# Shaping an antibody interface against Schistosoma TEN1

The starting design is an antibody Fv that sits with its heavy chain (HC) and light chain (LC) loops against TEN1, a CST complex subunit from Schistosoma. All structures and binding outcomes here are predictions drawn from computed models, not measurements.

Target sequence: MPRNAEVHICHGKYLVAGICKNRKFRLVGLQEQLSKEGHTPYLHDTSDLYEVTEIKVNEEVVHQCKVTDFQFGGDGELDPLCKIIVDKVNTAY

Starting design: VH: EVQLVESGGGLVQPGGSLRLSCAASEITSGKYYDRWVRQAPGKGLEWVSDIYRKHLKYYADSVKGRFSISRDNSKNTMYLQMSDLRAEDTAVYYCARTEYSEFKLNDVWGQGTTVTVSS VL: DIQMTQSPASLSASVGDRVTISCQASQDINDYLNWYQHKPGRAPKLLIFDADSLETGVPSRFSGSGSGTHFTLTISSLQPEDIATYYCLQDHNYPYTFGGGTKVEIK

Numbering runs sequentially along each chain. Antibody residues are marked HC or LC, and unmarked residues belong to the target.

HC Lys31, HC Tyr33, HC Tyr52 and HC Tyr100 gather around the target's Phe25. The backbone of CDR-H2 hydrogen-bonds to Glu32, while in CDR-H3, HC Glu102 pairs with Arg26 and HC Phe103 rests on Val16 and Ile19. The light chain meets the charged Lys21, Lys24 and Asp45.

Each trial alters the current lead, the best design so far, and is compared with it.

## Trial 1: Valine in place of HC Tyr33, glutamine in place of HC Glu102

HC Tyr33 lies against Phe25. HC Glu102 forms a salt bridge with Arg26, touches Phe72 and makes a backbone hydrogen bond to Arg23. What follows from shrinking one and neutralizing the other?

Prediction: Computed binding goes down sharply, and the starting design stays. No reliable pose emerges, so contacts cannot show which substitution matters.

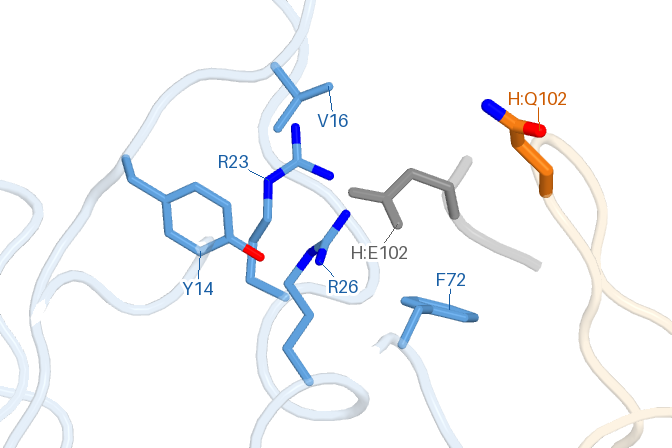
Glutamine (orange) in place of HC Glu102 (gray) is overlaid on the earlier pose, with target residues including Arg23, Arg26 and Phe72 in blue. The close-ups each come from a single predicted structure, whose polar contacts are dashed; the description keeps to bonds found in a majority of the models.

## Trial 2: Tyrosine in place of HC His55

HC His55 lies along a helix at Glu32, Ser35 and Lys36, with a backbone hydrogen bond to Glu32. How does a larger ring fare?

Prediction: The variant is a better predicted binder and becomes the current lead. Tyrosine keeps the same partners and may cover the helix more fully. Among other shifts, LC Asp91 gains a salt bridge with Lys24.

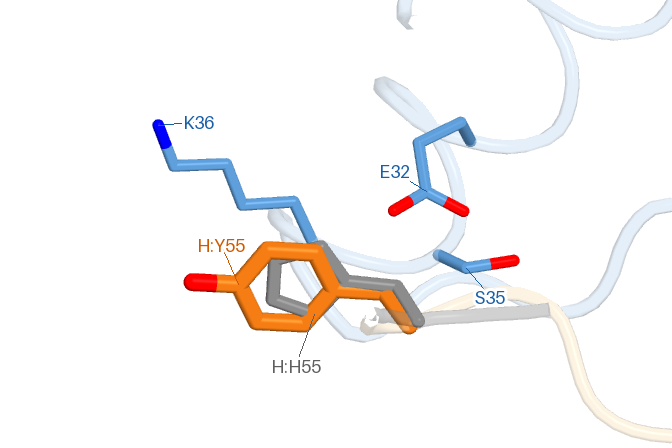
Tyrosine in place of HC His55 appears beside Glu32, Ser35 and Lys36.

## Trial 3: Histidine in place of HC Tyr55, asparagine in place of HC Ser101

HC Tyr55 covers that helix, while HC Ser101 only grazes Phe72. What happens when histidine returns along with an asparagine?

Prediction: The pair comes out behind in the prediction and is dropped. Both positions keep their contacts, but the salt bridge to Lys24 disappears. Undoing the previous substitution could suffice to explain this, so asparagine's effect is unclear.

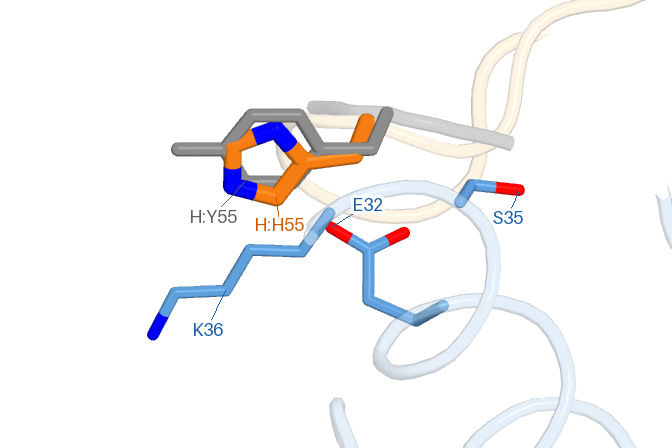
Histidine in place of HC Tyr55 is shown with Glu32, Ser35 and Lys36.

## Trial 4: Serine in place of LC Tyr32

In the current lead, LC Tyr32 touches Asn22 and hydrogen-bonds to Arg23 and Asp45. What does a hydroxyl on a much shorter side chain do?

Prediction: Serine is predicted to destabilize the complex, so tyrosine stays. The new residue only brushes Lys24 and Asp45, probably lacking the reach for those hydrogen bonds.

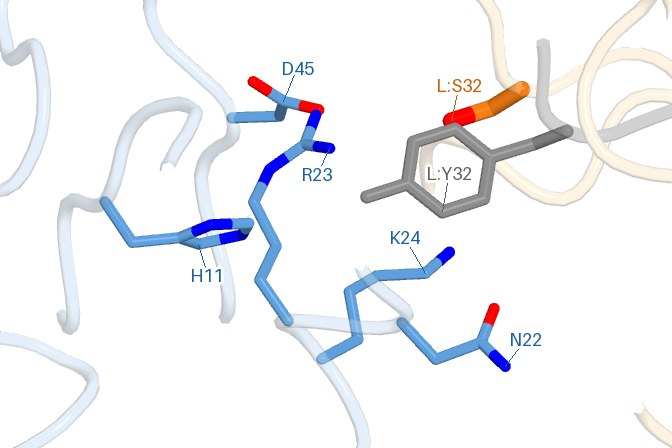
Serine in place of LC Tyr32 is shown with Asn22, Arg23, Lys24 and Asp45.

## Trial 5: Glutamate in place of HC Tyr55

HC Tyr55 contacts acidic Glu32, neutral Ser35 and basic Lys36. How does this mixed surface receive a negative charge?

Prediction: The variant is a far poorer predicted binder and is discarded. It has no dependable pose to inspect, but repulsion from Glu32, added to the loss of the ring, is a plausible cause.

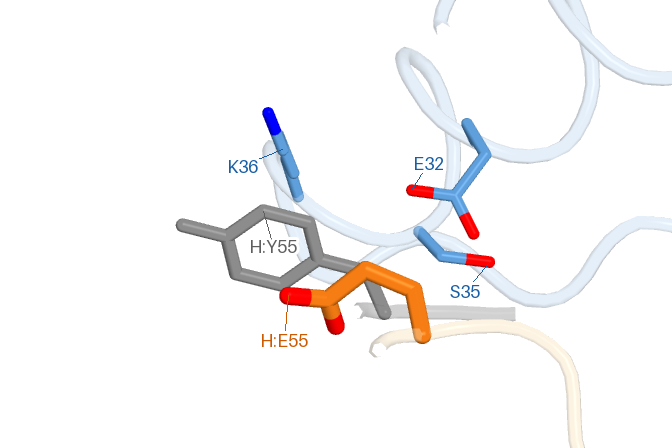
Glutamate in place of HC Tyr55 is drawn with Glu32, Ser35 and Lys36.

## Trial 6: Phenylalanine in place of HC Ser29, glutamate in place of HC Lys104

Neither original residue touches the target consistently. What comes of adding bulk at one and reversing the charge at the other?

Prediction: Computed binding goes up, and both substitutions carry forward. Neither new residue makes a lasting contact, but HC Lys31 now reaches Gly74 and HC Phe103 regains Ile19. An indirect effect on loop shape or charge seems likely, with neither substitution isolated.

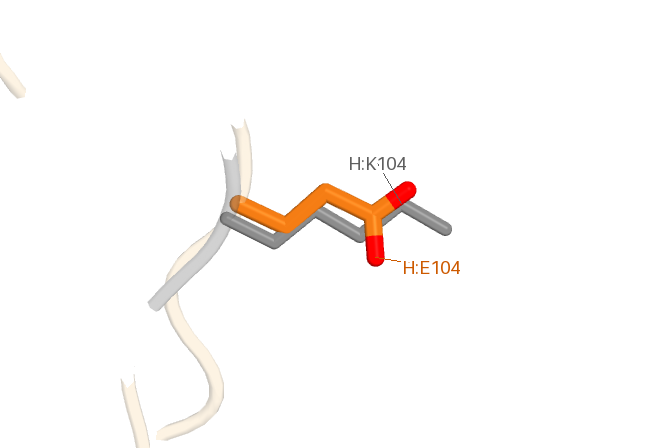
Glutamate in place of HC Lys104 has no target residue near enough to draw.

## Trial 7: Glutamine in place of HC Tyr55

HC Tyr55 still spans Glu32, Ser35 and Lys36. How does a neutral, flexible amide compare?

Prediction: This design is expected to be a weaker binder, and tyrosine remains. Glutamine retains the backbone hydrogen bond but stops packing against Glu32, and HC Tyr58 loses its bond to Gln31. Together with histidine and glutamate, this suggests that the helix favors a broad aromatic face.

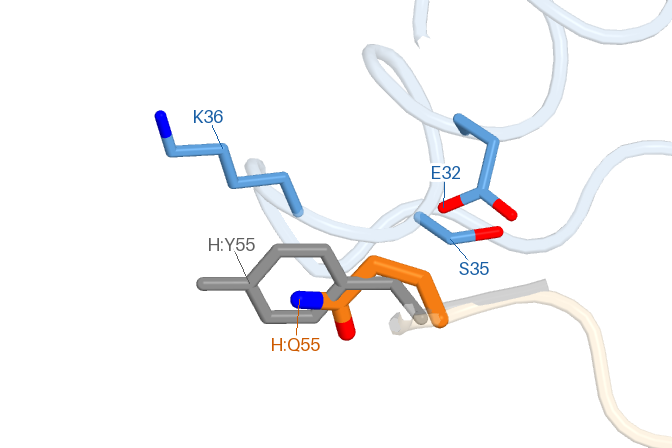
Glutamine in place of HC Tyr55 appears with Glu32, Ser35 and Lys36.

## Trial 8: Leucine in place of HC Tyr100

HC Tyr100 nestles against Phe25 and Phe72. How does an aliphatic side chain suit these two rings?

Prediction: Computed binding goes down, leaving the current lead unchanged. Leucine touches both phenylalanines, and contacts elsewhere are both gained and lost, so the cause is not evident. A flat ring may simply fit more closely.

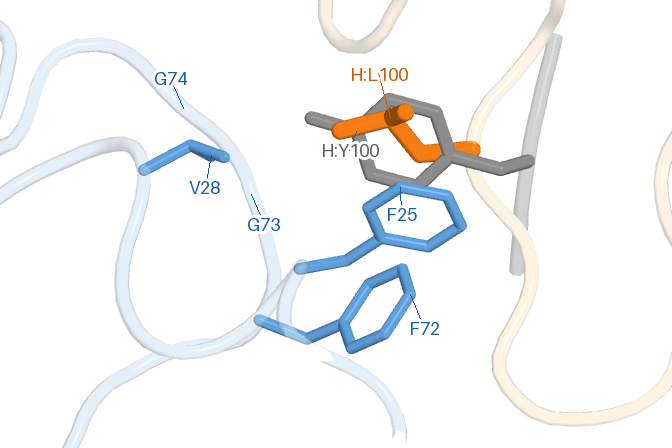
Leucine in place of HC Tyr100 is shown with Phe25, Val28 and Phe72.

## Trial 9: Alanine in place of HC Arg53

HC Arg53 leans on Glu32, Gly74 and Asp75. What happens when this long, positive side chain is cut to a methyl group?

Prediction: Alanine is predicted to stabilize the complex and joins the current lead. It still touches Glu32 and Asp75 and adds a backbone hydrogen bond to Glu32, while HC Tyr100 gains one to the Gly74 backbone. Arginine has no salt bridge here despite its acidic neighbors, and removing its bulk may let the loop settle closer.

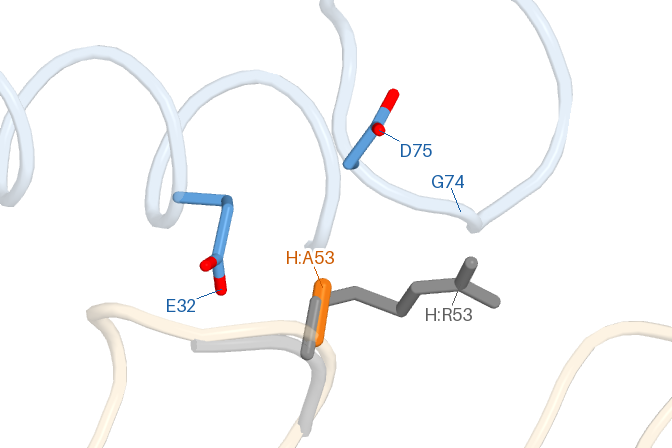
Alanine in place of HC Arg53 is drawn with Glu32, Gly74 and Asp75.

## Trial 10: Glutamine in place of HC Tyr58, glutamate in place of HC Tyr100

HC Tyr58 hydrogen-bonds to Gln31. HC Tyr100 contacts Phe25, Phe72 and Gly73 and bonds to Gly74. What does trading both rings for polar chains bring?

Prediction: The result is a poorer predicted binder and is set aside. HC Glu100 keeps Phe25 and forms a salt bridge with Arg23 but releases the Phe72 loop, while HC Gln58 makes no stable contact. The new charge pair apparently cannot repay the combined losses.

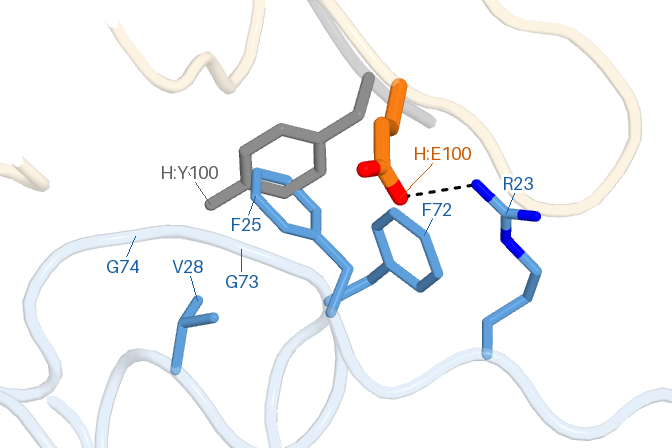
Glutamate in place of HC Tyr100 appears with Arg23, Phe25, Phe72 and Gly74.

## Trial 11: Threonine in place of HC Lys31

HC Lys31 lies over Gly73 and Gly74. How does a short, branched residue do there?

Prediction: Threonine comes out behind in the prediction, so lysine stays. Only the Gly73 contact survives, HC Tyr100 loses its hold on both glycines, and the Lys24 salt bridge goes. Lysine's length may help seat this target loop.

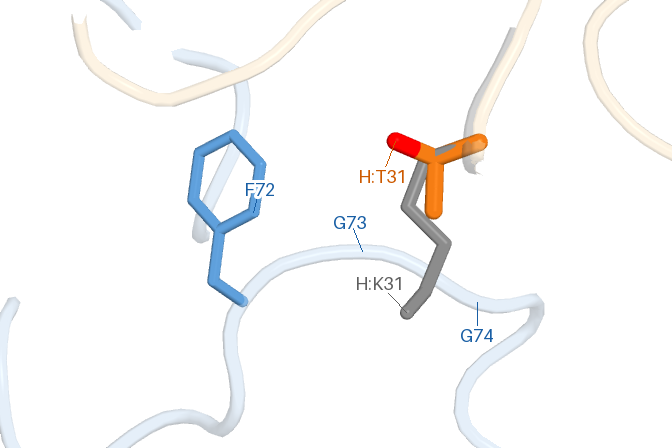
Threonine in place of HC Lys31 is shown with Phe72, Gly73 and Gly74.

## Trial 12: Histidine in place of both HC Tyr52 and HC Phe103

HC Tyr52 touches Phe25 and Val28, and HC Phe103 touches Val16, Ile19 and Lys21. What is the effect of smaller, more polar rings?

Prediction: Together they are predicted to destabilize the complex, and neither is kept. HC His52 merely skims Val28 and Glu32, and HC His103 holds only Ile19. Reduced hydrophobic packing is the likely reason, though each site's share is unknown.

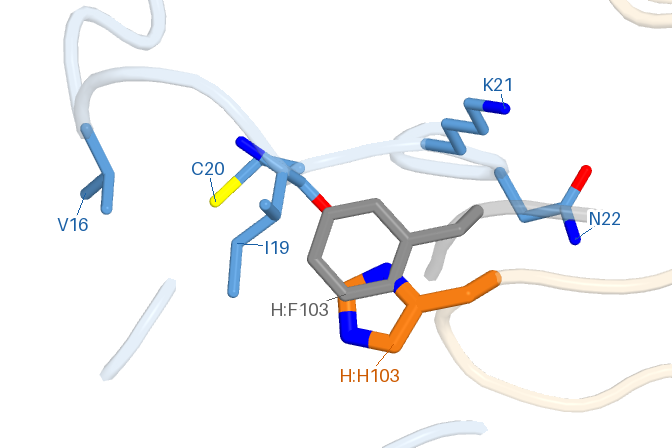
Histidine in place of HC Phe103 is drawn with Val16, Ile19 and Lys21.

## Trial 13: Leucine in place of HC Glu102, arginine in place of HC Phe103

HC Glu102 pairs with Arg26, hydrogen-bonds to Tyr14 and touches Phe72. HC Phe103 covers Val16, Ile19 and Lys21. What if the first turns nonpolar and the second charged?

Prediction: Computed binding is about unchanged, and the current lead stands. Leucine keeps only Phe72 and arginine only Ile19. New backbone hydrogen bonds to Asn22 and a salt bridge between LC Asp31 and Arg23 may compensate, so the Arg26 pairing looks dispensable in this setting.

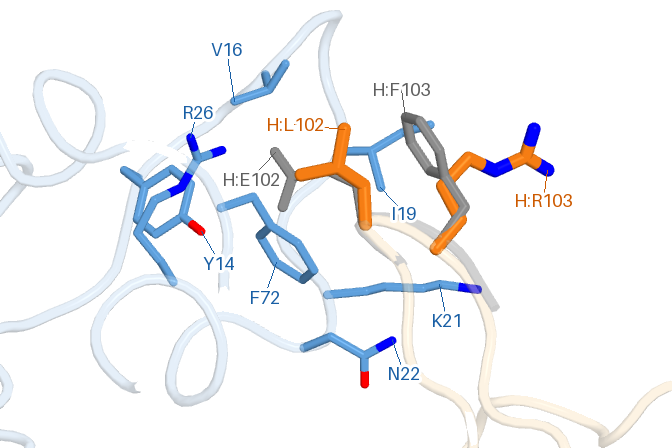
Leucine in place of HC Glu102 and arginine in place of HC Phe103 appear with Tyr14, Ile19, Arg26 and Phe72.

## Trial 14: Leucine in place of HC Tyr100, alongside HC Ala53

HC Tyr100 now engages Gly73 and Gly74 as well as Phe25 and Phe72. How does leucine fare in this altered setting?

Prediction: It again gives a poorer predicted binder and is dropped. Leucine touches only Phe25, and CDR-H2 loses some contacts with Glu32 and Asp75. Tyrosine seems better able to span the gap from Phe25 to the glycines.

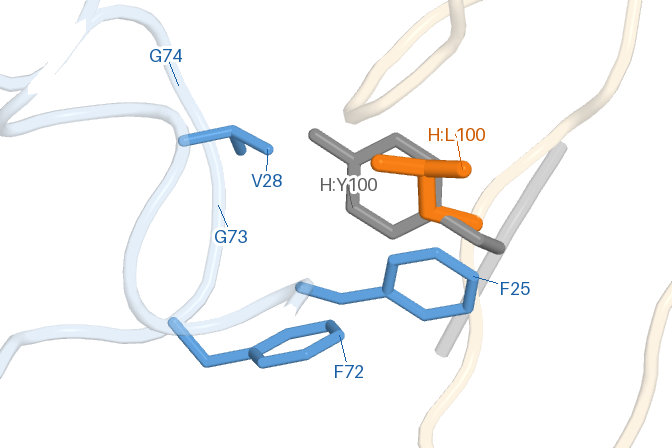
Leucine in place of HC Tyr100 is shown with Phe25, Phe72, Gly73 and Gly74.

## Trial 15: Phenylalanine in place of HC Tyr100, tryptophan in place of LC Tyr32

Besides its ring contacts, HC Tyr100 bonds to the Gly74 backbone. LC Tyr32 rests on Lys24 and Asp45 and hydrogen-bonds to the latter. How do other aromatics compare?

Prediction: Computed binding goes down, and both tyrosines stay. Phenylalanine keeps the packing but, lacking a hydroxyl, loses the Gly74 bond. Tryptophan retains the old contacts and adds Arg23. Either the missing bond or the added bulk could be responsible.

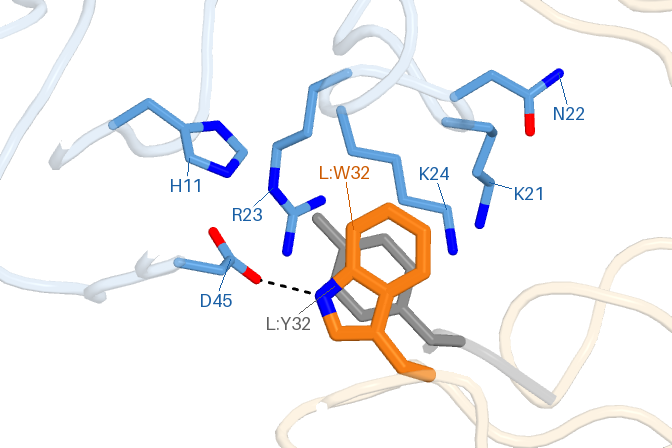
Tryptophan in place of LC Tyr32 appears with Arg23, Lys24 and Asp45.

## Trial 16: Proline in place of HC Asp107, glycine in place of LC Asp50

Neither aspartate has a persistent target contact. What follows when one gives way to a rigid residue and the other to a flexible one?

Prediction: The variant comes out ahead in the prediction and becomes the current lead. Neither new residue engages the target, but HC Lys31 bonds to the Phe72 backbone, and HC Ser101 and HC Glu104 make backbone bonds to Asn22. Contacts with Tyr14 and Lys21 lapse. The loops may be settling differently, through either substitution or both.

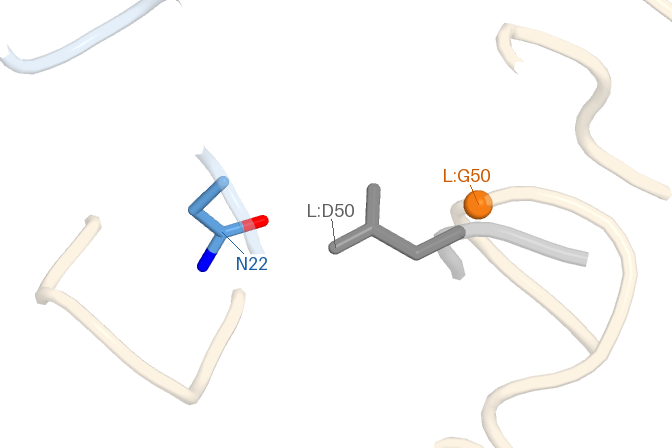
Glycine in place of LC Asp50 is drawn with Asn22.

## Trial 17: Glycine in place of HC Ala53

HC Ala53 touches Glu32 and Asp75 and makes a backbone hydrogen bond to Glu32. What does removing its methyl group do?

Prediction: Computed binding stays roughly level, and alanine is retained. Glycine hardly reaches Glu32, which suggests that alanine's advantage lies more in the absence of arginine than in its own contacts.

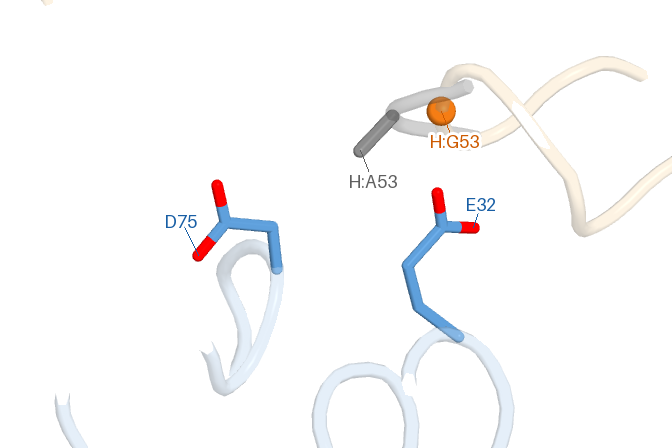
Glycine in place of HC Ala53 is shown with Glu32 and Asp75.

## The final design

The best design is the one from trial 16, a far better predicted binder than the start. It carries HC Phe29, HC Ala53, HC Tyr55, HC Glu104, HC Pro107 and LC Gly50.

Final sequence: VH: EVQLVESGGGLVQPGGSLRLSCAASEITFGKYYDRWVRQAPGKGLEWVSDIYAKYLKYYADSVKGRFSISRDNSKNTMYLQMSDLRAEDTAVYYCARTEYSEFELNPVWGQGTTVTVSS VL: DIQMTQSPASLSASVGDRVTISCQASQDINDYLNWYQHKPGRAPKLLIFGADSLETGVPSRFSGSGSGTHFTLTISSLQPEDIATYYCLQDHNYPYTFGGGTKVEIK

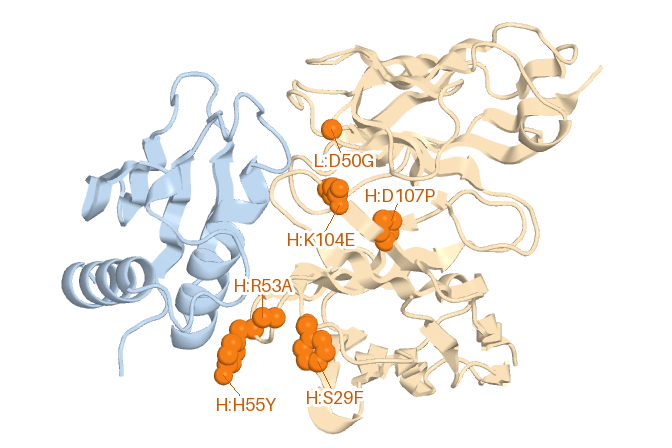
The final complex shows the target in pale blue, the binder in pale orange and the changed side chains as orange spheres.

## What this target wants from a binder

The predictions favor an aromatic cluster around Phe25, built from HC Tyr33, HC Tyr52 and HC Tyr100. The evidence is firmest for HC Tyr100, since the other two change only in paired substitutions. A long HC Lys31 suits the loop from Phe72 to Gly74, and LC Tyr32 supplies the reach to hydrogen-bond with Asp45.

At the Glu32 helix, the models favor backbone hydrogen bonds from CDR-H2, a small residue at HC 53 and tyrosine at HC 55. HC Glu102 and HC Phe103 make direct contacts yet tolerate at least one joint replacement, and positions without direct contacts can also raise computed binding.

The predictions argue most strongly against glutamate at HC 55 and against combining valine at HC 33 with glutamine at HC 102. They also discourage shortening HC Lys31 or LC Tyr32, and giving up the ring at HC 100.